# Side-chain swaps in a minibinder against a Flammeovirga outer membrane protein

The target was the outer membrane protein beta-barrel domain-containing protein from Flammeovirga.

Target sequence: MFKKILILFSIIFFSATVYAQEKCNAISFSVSRGVNMTNDNPFYGLSMDYSRSIKNSNFSTGMALMWDEEKEPNRYVQNLTVAVTAGYKINDKWSIGSGIAKGFLNNENERRDYQFNNGDWSTGLTATYTLKVTPKHVVSLTSSLEYNITQQEYSLSFDLNYTLPW

Starting binder sequence: SRENSLAAAERAKDRVDLFVEEDDDVDDEVKKLKEQIDEAVDKMRELVDDDDTSDDEFDAAADKLQKLLFKFTVTAVMNLD

A model of the two together, with the target as the first chain:
């Protein structure tokens, strides 16, 4: 599982050079805070996203690697997830997005065996507001509503994003 | 440069080949996309070698391969165990 994910990210990485277009790529780093609305457990996360704008359109596509940790009453649950994403730029300030995500690490209670396994499928909707734009940096805030299809759980989160476009 | 684009294409193709070899039970759609990727890389190689290739012709071939690589990746993620 983990080897397969690394190979897939390398394919995407090389694809950015196959047809290089100026100002259509972006890599983002994000910190998040949220709550699992189904069980009221808070979580936080870190993520990295690569996205590419589709020329002559407001659409973009991308891929994200996300790590999160959910606090349960007596333990922590950690997840590592890959997502394929699509976004739409409404205007200079607002964009919306969606995606499909697959988990491949679920570690409950840090004293248990770590294993890469079939994790959960999830989907979601995002709204992103641009806080600051410079030629080299974008800072933005994202609100996300996620649905874990496998567990049938809803989550709400907020991300602070730091984006390097090129 | 066209040579840099082709080098990236060859590296991406090697990774596609590795992904398919790593999994004995690869989905038929993923195998079909691998074949399309192979053909698209061959086309780019041919265009790099041909001095008469226009920029538009090369860009179209590179764009096609890039889209195939993304489609391969999405399809592969959707079929992860």

All structures and changes in binding described here were predicted computationally, not measured.

## E22D

The first swap shortened E22, in the binder's first helix, which lay against target K3. Computed binding stayed about level, and the starting design remained the incumbent. D22 formed a salt bridge with K3, so the shorter acid apparently still reached the lysine, though to no clear benefit.

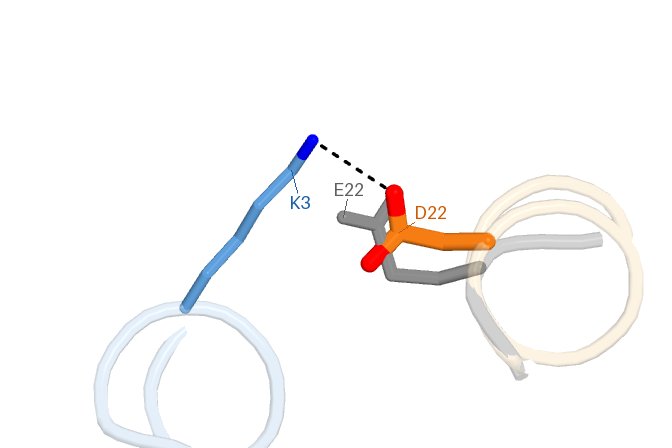
E22D is shown beside target K3, with the old side chain gray, the new one orange and the target blue. Dashes in these pictures mark polar contacts in a single prediction; only those that persist from model to model count as bonds in the text.

## L69V

Binder L69, in the third helix, contacted target I11 and S15. Swapping it for valine gave a poorer predicted binder, which was dropped. The variant could not be placed reliably on the target. Valine is also hydrophobic, but may have been too short to reach I11.

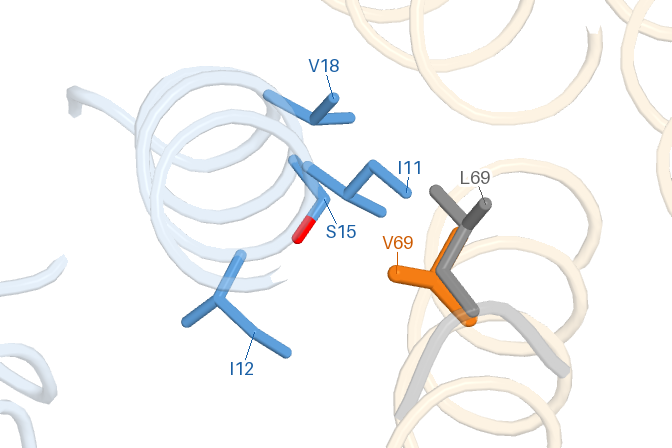
L69V is shown with target I11, I12, S15 and V18.

## V74T

Threonine replaced V74, a third-helix residue resting against V84 on a target strand. Computed binding went up, and the variant became the incumbent. T74 still touched V84, and binder V77 gained a contact with target L8. Threonine's valine-like shape probably preserved the fit, but the contacts revealed no role for its hydroxyl.

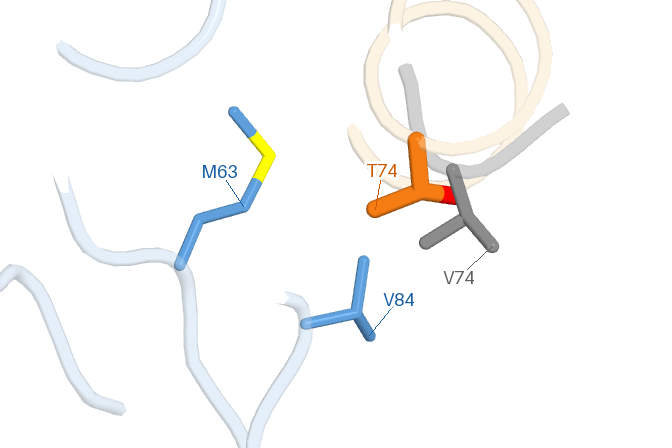
V74T appears beside target M63 and V84.

## R15A and F19L

Two first-helix residues changed together: R15, which touched target I11 and F14, and F19, which touched target K4, I7 and L8. The result was a far poorer predicted binder and was discarded. No dependable model of the complex emerged. Both swaps removed bulk that probably covered the target helix, but their effects could not be separated.

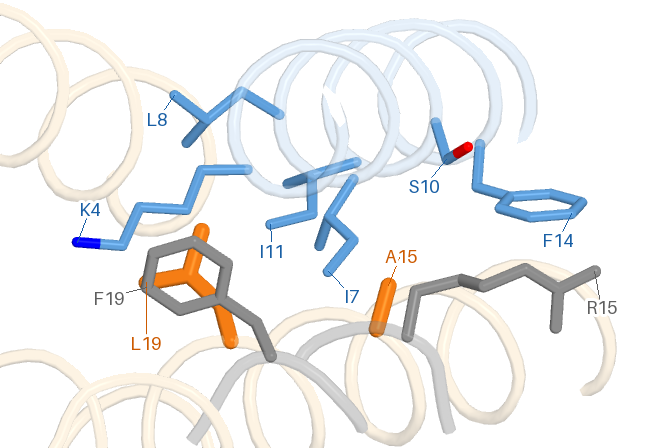
R15A and F19L are shown with target K4, I7, L8, I11 and F14.

## L65R

Arginine took the place of L65, where the binder's third helix met target V18. Computed binding went down sharply, so leucine stayed. The variant's position on the target was uncertain. A long, charged side chain was presumably hard to accommodate against the nonpolar valine.

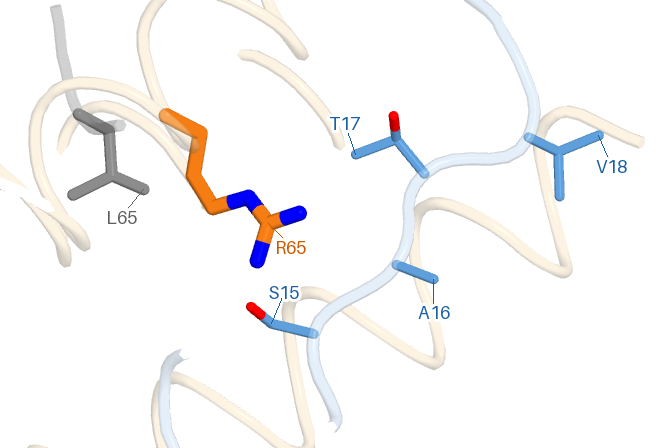
L65R appears with target S15, A16, T17 and V18.

## Q66R

Binder Q66, in the third helix, was swapped for arginine. The glutamine had contacted target S15, Y19 and R52, hydrogen-bonding to R52 and to the backbone of the other two. This variant was a better predicted binder and became the incumbent, carrying V74T with it. R66 touched the same residues but lost the hydrogen bonds and brought its positive charge near that of R52. These contacts did not explain the gain.

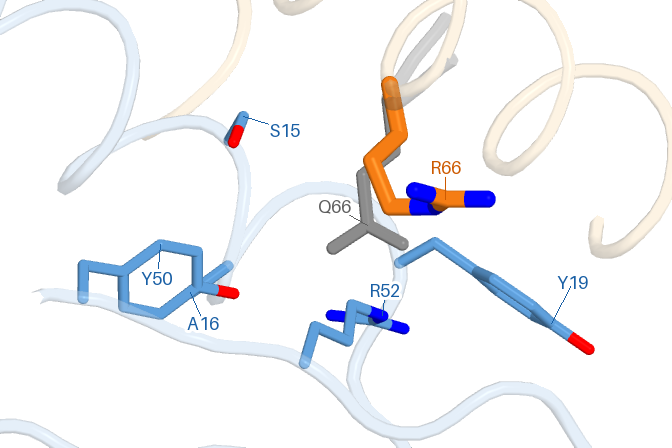
Q66R is shown among target S15, Y19, Y50 and R52.

## R66V

The binder's new R66, lying against target S15, Y19 and R52, was next changed to valine. Computed binding fell steeply, and arginine was retained. The model gave no trustworthy arrangement of the two chains. Valine probably lacked the reach of glutamine or arginine, and its branching near the backbone is less favorable in a helix.

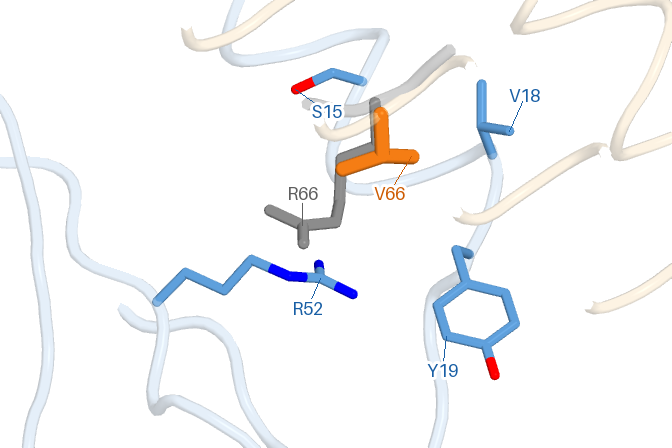
R66V appears with target S15, V18, Y19 and R52.

## A8L

In the binder's first helix, A8 sat against target T17 and V18. Enlarging it to leucine produced a much poorer predicted binder, which was not kept. The leucine touched target F14 and T17 but not V18. Binder A12 gained a contact with F14, while binder A62 lost its own with V18. The added bulk seemed to have shifted the binder away from that valine.

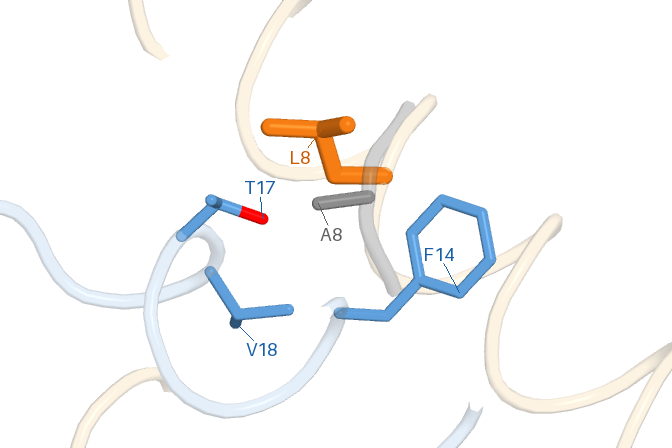
A8L is shown beside target F14, T17 and V18.

## L18I and F70L

This variant altered binder L18, a first-helix contact of target I7, and binder F70, a third-helix contact of target I12, G62 and V84. Computed binding went far down, and neither swap was carried forward. With no reliable complex to inspect, either isoleucine's different branching or the loss of the aromatic ring could have been responsible.

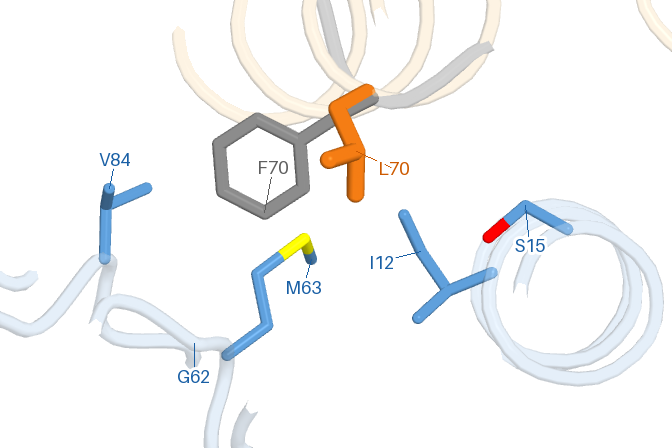
F70L is laid onto the earlier design's pose, near target I12, G62 and V84.

## F70H

Histidine replaced binder F70, which spanned I12 on the target helix and G62 and V84 on its strands. The variant was a far poorer predicted binder, and the incumbent stood. Its binding mode was unresolved. Histidine kept a ring, but one probably too small and polar for this largely hydrophobic site.

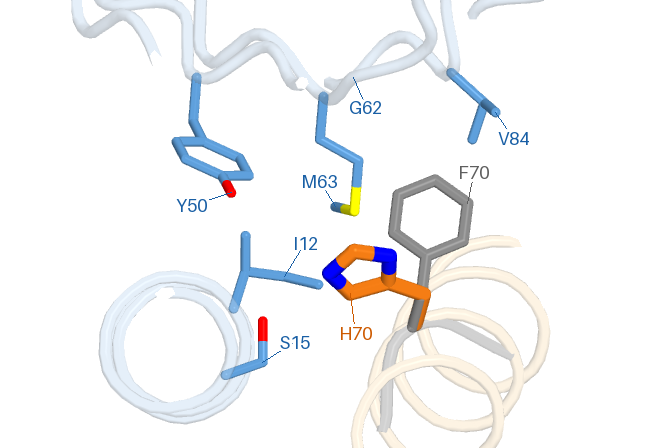
F70H is superimposed on the earlier design's pose, with target I12, G62, M63 and V84.

## R11K and E22W

In the binder's first helix, R11 touched target F14 and E22 now formed a salt bridge with target K3. Swapping them for lysine and tryptophan left computed binding essentially unchanged, and neither was adopted. K11 kept the F14 contact, W22 lay against target K3 and K4, and binder R15 reached target I7. Both positions appeared tolerant, although opposing effects could have cancelled.

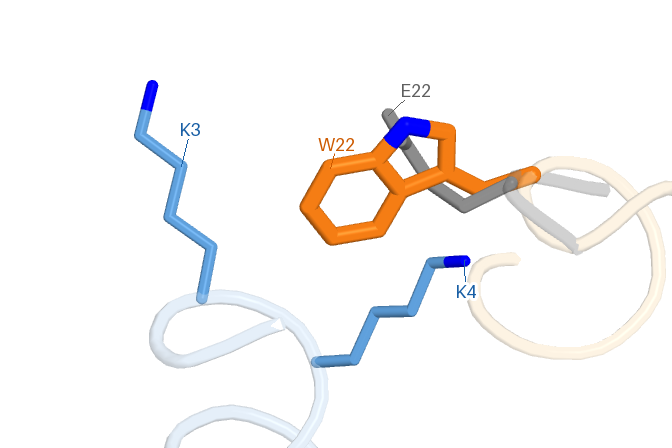
E22W appears beside target K3 and K4.

## M78E

Glutamate replaced M78, a third-helix residue that contacted target A83, V84 and W121 and made a backbone hydrogen bond to target K102. A large drop in computed binding followed, and methionine stayed. The variant found no convincing position on the target, probably because burying a carboxylate against this nonpolar patch was costly.

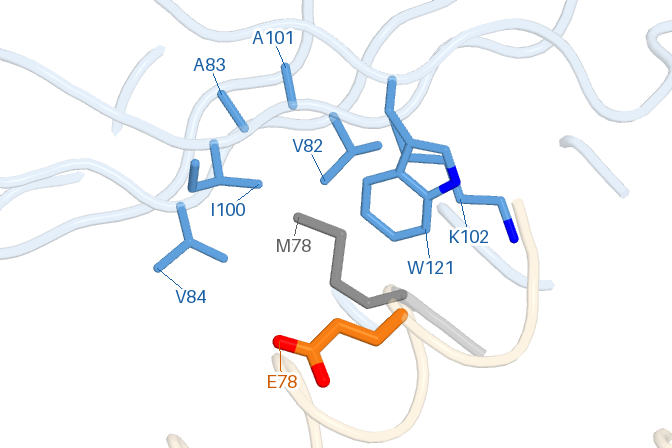
M78E is laid onto the earlier design's pose, near target A83, V84, K102 and W121.

## F19A

Binder F19, which in the incumbent rested on target K4 and L8, was cut back to alanine. This made a poorer predicted binder and was not kept. A19 only grazed target I7 and L8, and binder D23 no longer packed against target K4. The ring likely supplied surface that held this end of the first helix close.

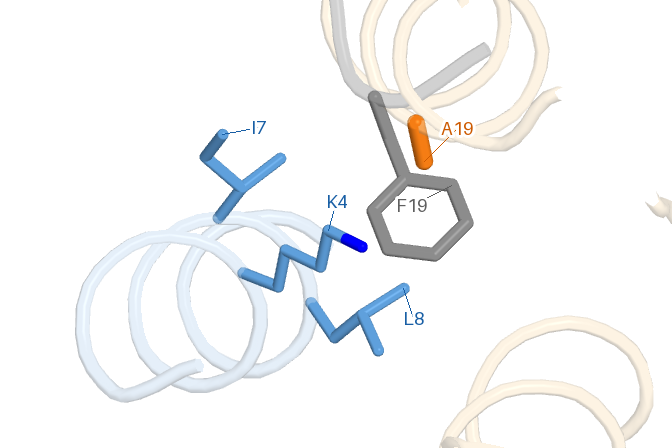
F19A is shown with target K4, I7 and L8.

## E22S

Serine replaced binder E22, the salt-bridge partner of target K3. Computed binding hardly moved, so the incumbent was retained. S22 just brushed target K4, and binder V77 picked up a contact with target F104. Together with the aspartate and tryptophan variants, this suggested that the salt bridge contributed little.

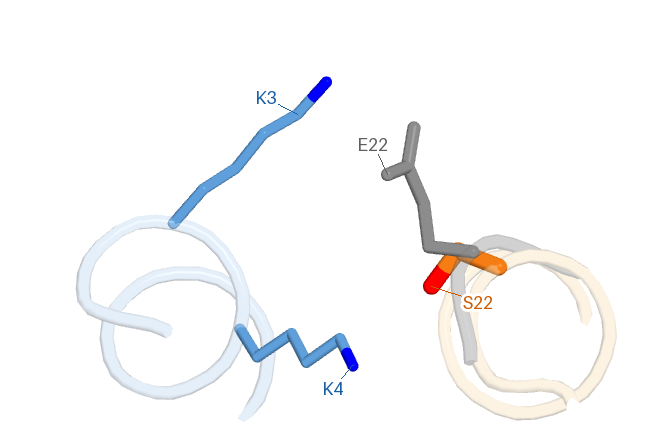
E22S appears next to target K3 and K4.

## A62L

The binder's third helix met target V18 and Y19 at A62, which was swapped for leucine. The variant was a much poorer predicted binder and was set aside. Its contacts could not be assigned with confidence. As at binder position 8, there was probably too little room for leucine beside V18.

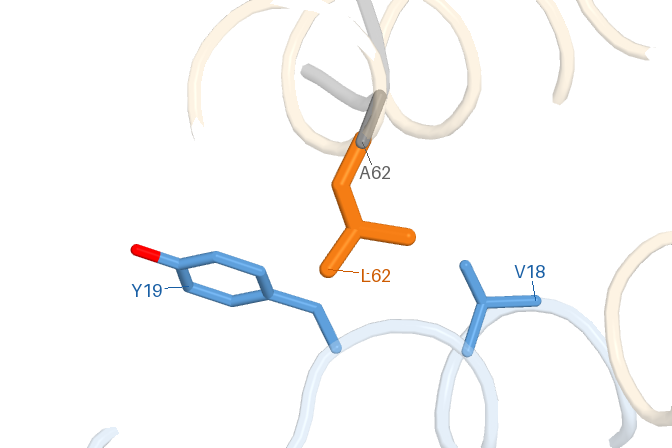
A62L is shown beside target V18 and Y19.

## F70L

Leucine was now introduced alone at binder F70, the contact for target I12, G62 and V84. Computed binding dropped steeply, and phenylalanine was kept. Again the complex was poorly defined. This swap was enough to account for the earlier loss alongside L18I, whose own effect remained unknown. Since neither leucine nor histidine served, the site seemed to need a large nonpolar ring.

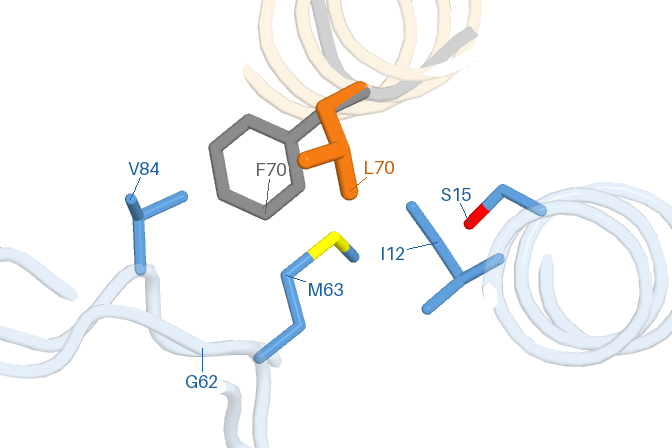
F70L alone is superimposed on the earlier design's pose, with target I12, G62 and V84.

## R11Q and R66L

Two binder arginines were swapped: R11, against target F14, and R66, against target S15, Y19 and R52. The pair gave a far poorer predicted binder and was dropped. No reliable placement was obtained. The earlier valine result suggested that position 66 disfavored shorter, nonpolar side chains, but a contribution from R11Q could not be excluded.

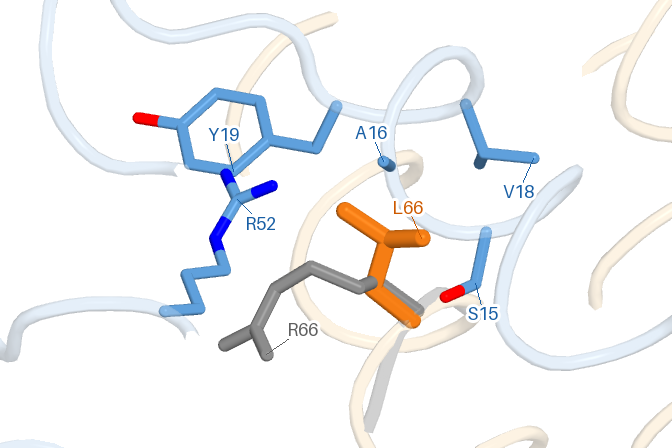
R66L is laid onto the earlier design's pose, near target S15, Y19 and R52.

## M44V and T73S

Valine replaced M44, a second-helix contact of target V18, and serine replaced T73, a third-helix contact of target L8, I12 and M63. Computed binding rose, and both swaps entered the incumbent. V44 made no consistent contact with the target. S73 lost M63, kept L8 and I12, and hydrogen-bonded to the L8 backbone. Binder F70 and V77 gained contacts with target T61 and F104, respectively. The smaller residues may have let the third helix settle more closely, but neither swap was tested alone.

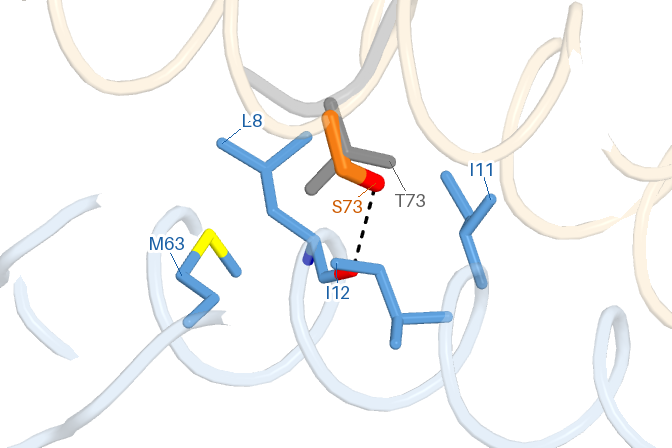
T73S is shown with target L8, I11, I12 and M63.

## The design with M44V, Q66R, T73S and V74T

The last incumbent, carrying these four swaps, was the best design overall. It was a far better predicted binder than the start, and its interface was modelled with confidence.

Final binder sequence: SRENSLAAAERAKDRVDLFVEEDDDVDDEVKKLKEQIDEAVDKVRELVDDDDTSDDEFDAAADKLRKLLFKFSTTAVMNLD

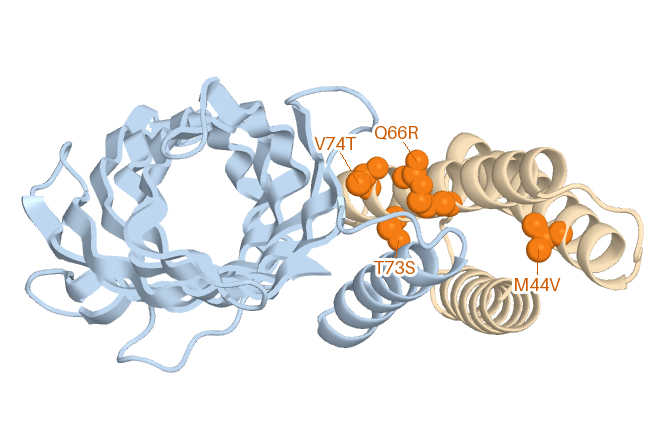
The final complex is shown with the target pale blue, the binder pale orange and the side chains changed from the start as orange spheres.

## What the predictions favored

The predictions favored a largely hydrophobic binder face covering the target helix and the neighboring strands. Along that helix, they preferred binder F19 against target K4, I7 and L8, leucine at binder position 69 against target I11, and leucine at 65 against target V18. Alanine at binder positions 8 and 62 appeared to leave room for V18. Toward the strands, they preferred the aromatic binder F70 and the nonpolar M78.

Polar side chains suited particular binder sites: a long one at 66, with arginine ahead of glutamine, threonine at 74, and serine at 73 when paired with valine at 44. Position 22 accepted varied chemistry. The changes to avoid, by these predictions, were adding bulk at 8 or 62, introducing charge as in L65R or M78E, shrinking F19, L69 or F70, and placing a short hydrophobic residue at 66.